Scientist: The target is a GIY-YIG nuclease family protein from Alphaproteobacteria, possibly a single domain: MRPQKEQARQIKSIFSELIREPLQKFPKQGERLEAPTEHGVYIIYSPGGNVMHVGRTLRGGKGLQRRLKNHLYGRSSFVRLHMDGMSYKLRRGYAFRCLSVKNARQRALLEAYAIGVLCPKHIGLGDESSLTG

The starting design is a 93-residue minibinder: MTEEERDMLHDRLFNLMLDQFLAKLRKYMAANGGEISLATARRMKEEHKAEFRAAMSGKYAAEDLDTVLRDFDWYLGSYLDGDDESDILELLQ

In silico complex, binder last:
């Protein structure tokens, strides 16, 4: 078995798990965001169901709950760059799916695969020229 | 006040409160060789909560401030409630 072909098969399988996770709304005021404390990959959806953002947690950071909490409280580049800092809108019908994924390489590959498949409206690029180039 | 307007107010007050607190942490660290203990950061958090409530109590309803202060605690808990002082540096990024 070729290792790269097996990895691609694994990533497609994990992606199938991710998109089958329950769609969870971002919480209303007074409710807490419920998400795993483990590392993983997540998808943010608009109220109309459009995929807005795909992201992952990094080894040097914390798990999914802290990452999604940072979105909810406007402490992420996604909210600053793509929602004009208006994080309160996440409470107005935005939703997410997330999946715990322990292995850092699998998170990176899964994120890349999910971005290519889902074509999110916003991609977390440091330099927009790489997207157009 | 609509639900959306209340969400906007909550978001604005939370971020005002958090920005003020982070500024206090940065000022403290600058005066103390770039260092701060978790115990000191937690003490400063509690002091800031009392100061923020006192400053805002004549301007906003107590229940709205209660919600903001609760979320302030919850947000900061993932940074300050553990044993890893490097979480403070991540918070200030």
């Amino acid at each position: 078995m070729r290792p790269q072909k097996e990895q691609a098969r694994q990533i497609k399988s994990i992606f199938s798990e991710l998109i089958r996770e329950p769609l969870q709304k971002f919480p209303k005021q007074g409710e807490r965001l419920e998400a795993p404390t483990e590392h993983g990959v997540y998808i943010i959806y608009s109220p109309g169901g459009n995929v807005m953002h795909v992201g992952r947690t990094l080894r040097g950071g914390k798990g999914l709950q802290r990452r999604l909490k940072n979105h909810l409280y406007g402490r992420s580049s996604f909210v600053r760059l793509h929602m004009d800092g208006m994080s309160y809108k996440l409470r107005r019908g935005y939703a997410f799916r997330c999946l715990s994924v322990k292995n850092a390489r699998q998170r990176a590959l899964l994120e890349a695969y999910a971005i290519g498949v889902l074509c999110p409206k916003h991609i977390g690029l440091g330099d927009e020229s790489s997207l157009t180039g | 006040m609509t639900e959306e307007e209340r969400d906007m107010l909550h978001d604005r007050l939370f971020n005002l409160m958090l920005d003020q607190f982070l500024a206090k942490l940065r000022k403290y660290m600058a005066a103390n060789g770039g260092e701060i203990s978790l115990a000191t950061a937690r003490r400063m958090k509690e002091e800031h909560k009392a100061e923020f409530r006192a400053a805002m109590s004549g301007k906003y309803a107590a229940e709205d401030l209660d919600t903001v202060l609760r979320d302030f605690d919850w947000y900061l808990g993932s940074y300050l409630d553990g044993d890893d002082e490097s979480d403070i540096l991540e918070l200030l990024q």

Where does it sit?

Colleague: On a positively charged site. The target's helices supply R66, K69, N70, Y73, S87, Y88 and R91, and its loops supply Q29 through R32, K62, R75 and R92. All structures and binding outcomes here are computed rather than measured.

Scientist: Does E3D cost us any binding?

Colleague: No, predicted binding holds, and the starting design remains our reference. In binder helix 1, E3 forms salt bridges with target K28 and R92, while the shorter aspartate only grazes R92. Those bridges appear dispensable.

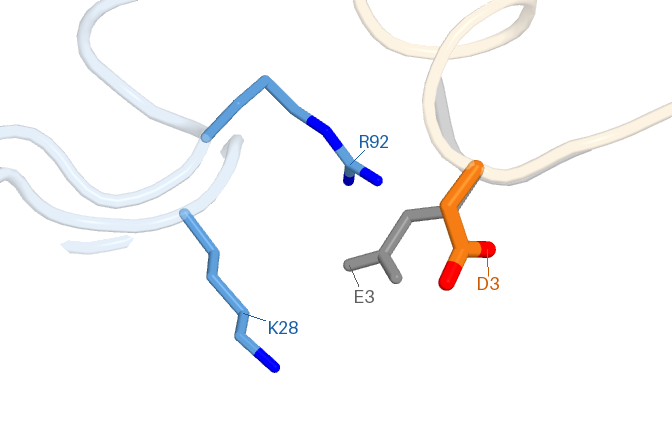
E3D, with the old side chain gray, the new one orange, and target K28 and R92 blue. In every panel, a dashed line is a polar contact in that particular model; a bond that most other predictions lack is treated as absent in the text.

Scientist: Would W74D hurt how the binder sticks?

Colleague: No, it is predicted to help, and this becomes the reference. The helix 3 tryptophan lies against target R32, L33, K69 and Y73. Aspartate keeps the backbone hydrogen bond to K69 and forms salt bridges with R32 and K69. Matching their charge seems to outweigh losing both the ring and some polar contacts elsewhere with target R75 and Y73.

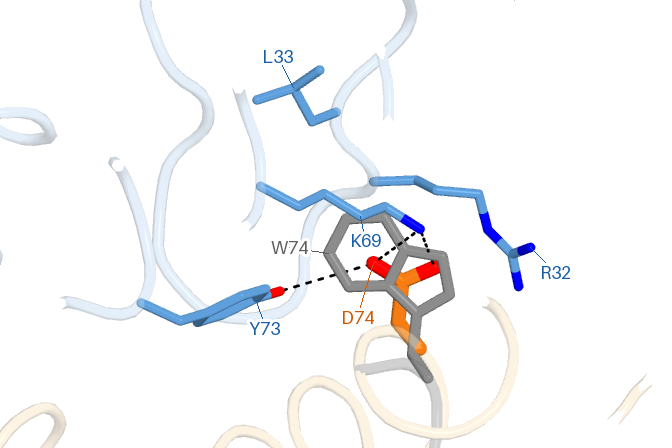
W74D with target R32, L33, K69 and Y73.

Scientist: Would L18G strengthen the grip?

Colleague: No, the modelled grip is far weaker. L18 in helix 1 rests against target R75, whereas glycine makes no lasting contact. Glycine may also loosen the helix, which could explain why binder E3 and R6 lose contacts too.

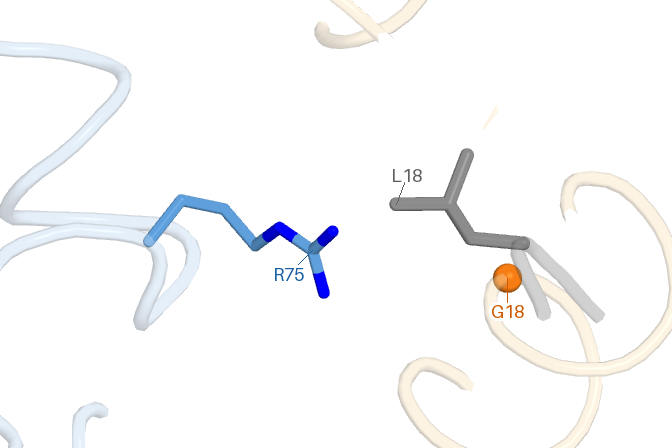
L18G with target R75.

Scientist: If the reference acquires R6N, which way does binding move?

Colleague: Nowhere much, by the prediction, so R6 stays. Asparagine keeps this helix 1 position's backbone hydrogen bond to target Q29 and adds another hydrogen bond to it. An extra bond need not help, since polar groups give up water to form it.

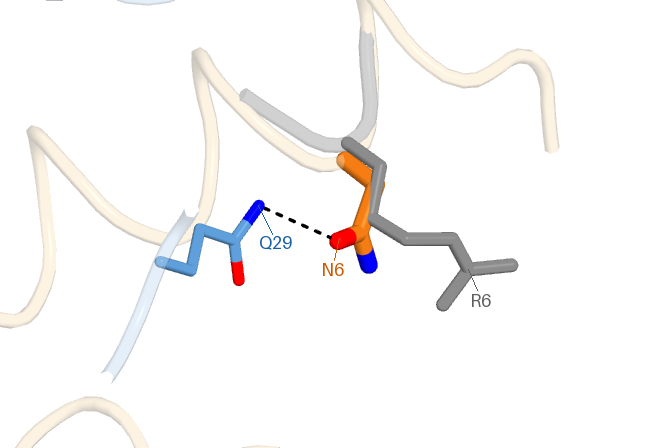
R6N with target Q29.

Scientist: Were the binder to carry Y79F/D87E, how would it fare?

Colleague: Better in the prediction, making this the new reference. In helix 3, F79 still leans on target R66 but lacks the hydroxyl that bonds to target N70. In helix 4, E87 keeps the salt bridge to R66 and drops the one to target K62. Binder Y75 also gains packing against target K69. These contacts don't clearly explain the gain, and neither mutation can be credited alone.

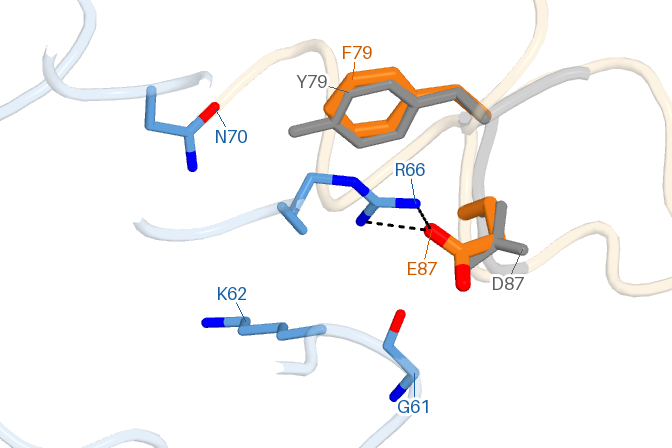
Y79F/D87E with target G61, K62, R66 and N70.

Scientist: Should the D7E/L92Y design bind worse than the reference?

Colleague: Yes, it is predicted to be far worse. In helix 1, E7 retains the salt bridge to target R92, but its hydrogen bond to target Q29 goes, as do those from binder R6 and H10. In helix 4, L92 just brushes target R75, and tyrosine finds no stable contact. Disruption around Q29 is plausible, though either mutation could be responsible.

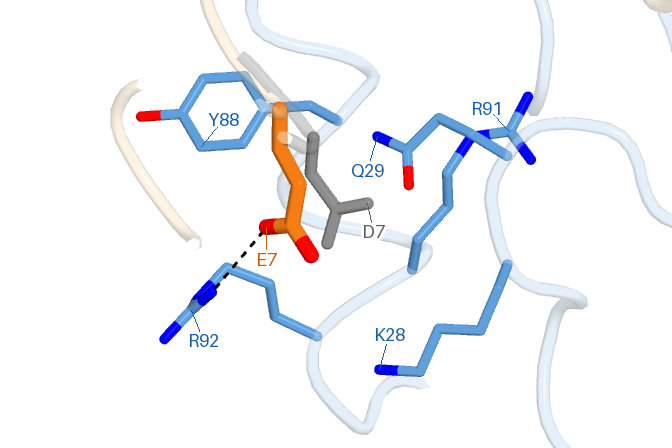
D7E with target K28, Q29, Y88, R91 and R92.

Scientist: Does T67V/D74E cost us anything?

Colleague: Yes, a great deal of predicted binding. Both lie in helix 3. Valine touches target Q29 as threonine does, and E74 still bridges target R32 and K69. However, binder R6 and D7 lose hydrogen bonds to Q29, suggesting a disturbed fit despite the preserved charges.

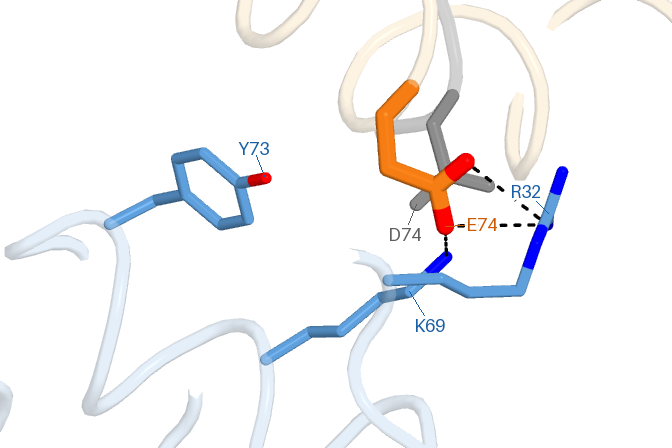
D74E with target R32, K69 and Y73.

Scientist: Would T67V alone hurt?

Colleague: Yes, it's predicted to hurt, though less than the pair. Valine still meets target Q29, but it replaces a hydroxyl with a methyl, and the binder's hydrogen bonds to Q29 rearrange. I infer that this spot prefers a polar group, and that the longer acid at binder position 74 adds harm in the pair.

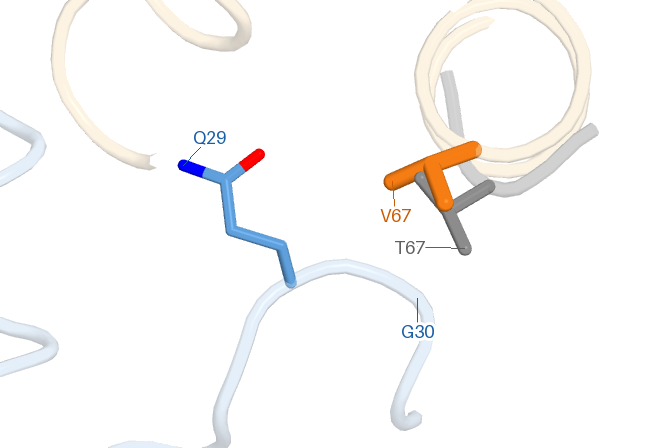
T67V with target Q29 and G30.

Scientist: Would E4R/Y75F tighten the hold?

Colleague: No, the computed hold is much weaker. In helix 1, position 4 shifts from target Y88 to R92, bringing like charges together. In helix 3, F75 keeps tyrosine's contacts with target Y73 and R75 but loses the hydrogen bond to N70 and the packing against K69. Either change could matter.

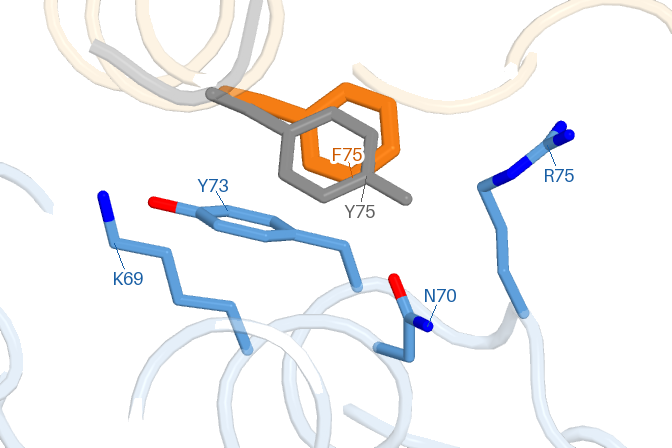
Y75F with target K69, N70, Y73 and R75.

Scientist: Suppose the reference takes on R6M/L22M. Where does binding go?

Colleague: Downward, according to the prediction. M6 preserves the backbone hydrogen bond to target Q29, and further along helix 1, M22 settles against target R75, which leucine hardly reaches. The contacts don't explain the loss.

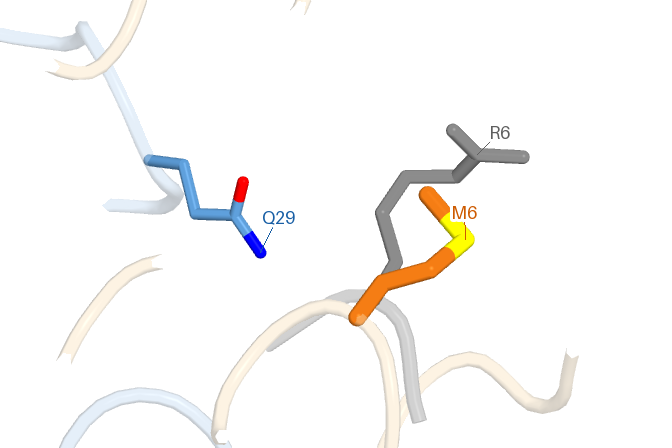
R6M with target Q29.

Scientist: How would a binder carrying E4K/E87T compare with the reference?

Colleague: It is expected to bind worse. K4 still touches target Y88 but also meets the positively charged R92. T87 gives up the salt bridge to target R66 and rests against K62 instead. Both mutations remove an acid facing a basic surface, a likely cost that I can't divide between them.

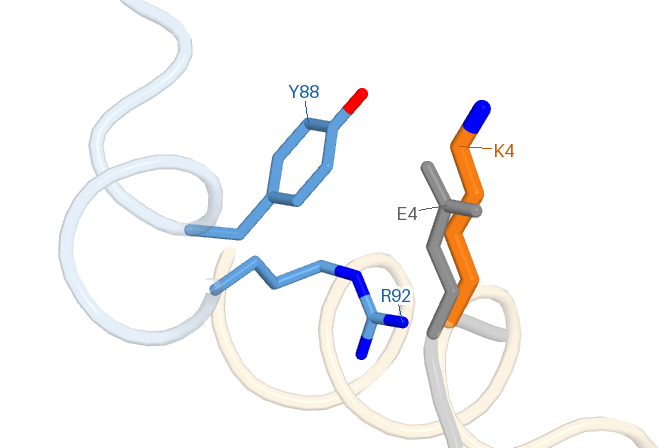
E4K with target Y88 and R92.

Scientist: Should E3D, made on the present reference, bind worse?

Colleague: No, predicted binding is about the same, and E3 stays. Here both acids only skim target R92, so there seems little to lose.

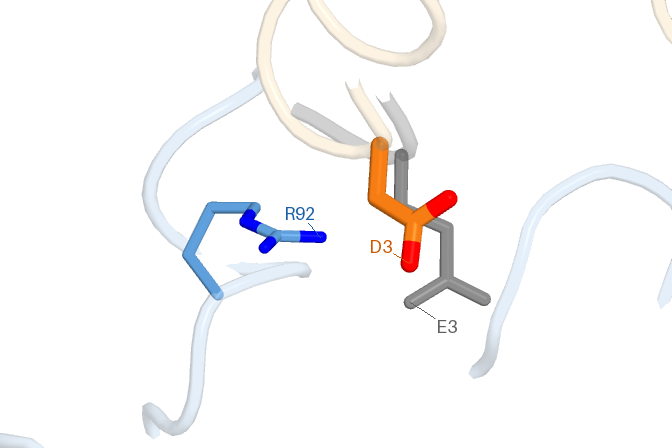
E3D with target R92.

Scientist: Is there a binding cost to E4M/D71N?

Colleague: Yes, modelled binding drops. In helix 3, N71 keeps the hydrogen bond to the backbone of target G30 and adds one to Q29, but being neutral, it loses the salt bridge to target R91. Position 4 moves from target Y88 to R92. Lost negative charge at either position may be the cause.

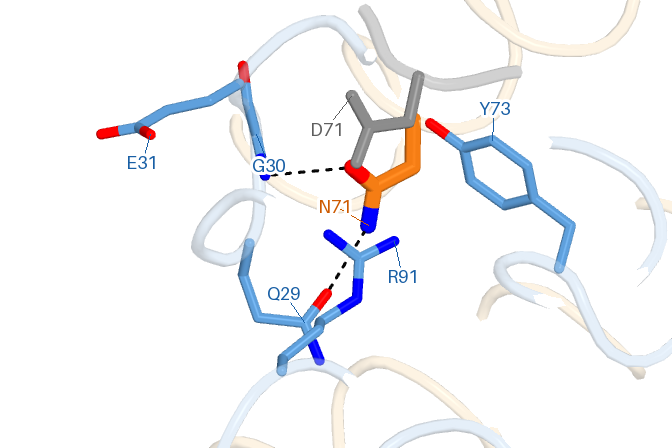
D71N with target Q29, G30, E31, Y73 and R91.

Scientist: Would M8L/D71E hurt how it sticks?

Colleague: Yes, it's predicted to hurt badly. In helix 1, leucine sits against target Y88 as methionine does. E71 keeps aspartate's contacts, including the bridge to target R91, and adds a hydrogen bond to target Y73. Yet binder R6 and D7 lose their bonds to target Q29, so one or both new shapes may disturb the neighboring fit.

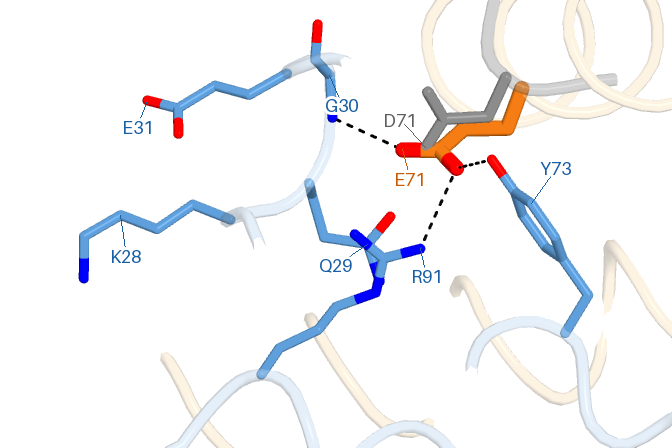
D71E with target K28, Q29, G30, E31, Y73 and R91.

Scientist: Would F14V/L92K strengthen binding?

Colleague: No, predicted binding falls sharply. V14 in helix 1 still touches target Y73, though it probably covers less than the aromatic ring does. K92 loses leucine's faint contact with target R75 and adds a positive charge. Their effects can't be separated here.

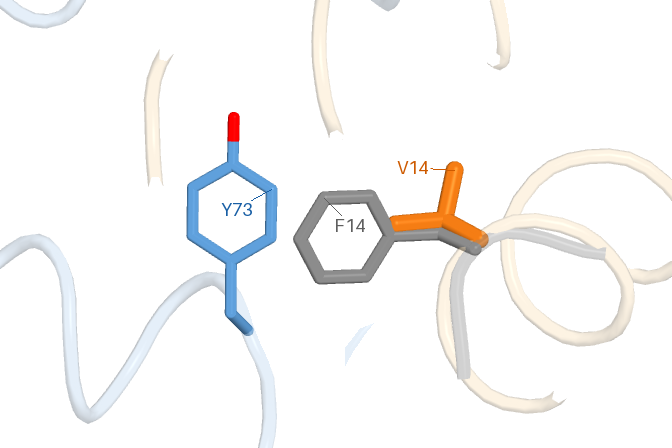
F14V with target Y73.

Scientist: If the reference acquires D11N, which direction does binding take?

Colleague: It is predicted to stay flat, so D11 remains. In helix 1, both side chains hydrogen-bond to target S87 and lie against Y88, suggesting that this position needs no charge.

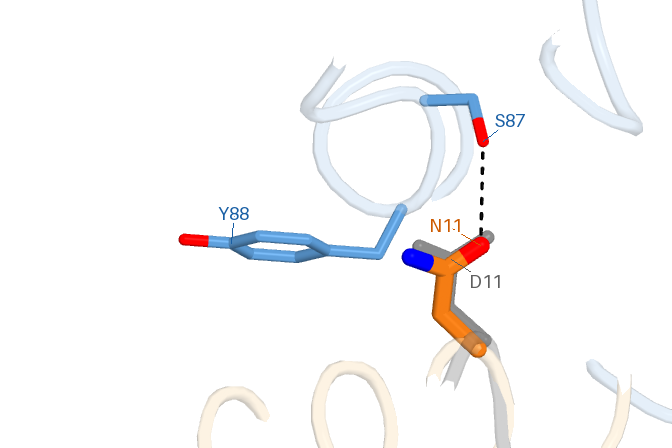
D11N with target S87 and Y88.

Scientist: Which design is best overall?

Colleague: The one carrying W74D/Y79F/D87E. It is predicted to bind far better than the start, with a confidently modelled interface. Its sequence is: MTEEERDMLHDRLFNLMLDQFLAKLRKYMAANGGEISLATARRMKEEHKAEFRAAMSGKYAAEDLDTVLRDFDDYLGSFLDGDDESEILELLQ

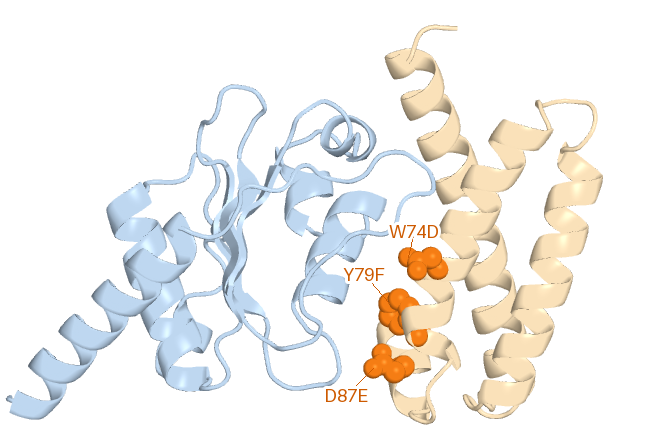
The final complex, with the target pale blue, the binder pale orange, and the side chains changed by W74D/Y79F/D87E as orange spheres.

Scientist: So what does this target want from a binder?

Colleague: The predictions favor acids facing its basic residues: binder D74 at target R32 and K69, D71 at R91, D7 at R92, and E87 and E90 at R66. They also favor substantial packing side chains: binder L18 against target R75, and probably F14 against Y73, F79 against R66, and Y75 with its hydroxyl at N70. Beside target Q29, polar T67 does better than valine. Binder positions 3, 6 and 11 tolerate the polar swaps tried.

The predictions argue against glycine at binder position 18. Less certainly, because the evidence comes from paired mutations, they disfavor removing acids at 4, 71 or 87, and lengthening aspartate to glutamate at 7, 71 or 74. Negative charge seems to help most when the side chain's length also fits.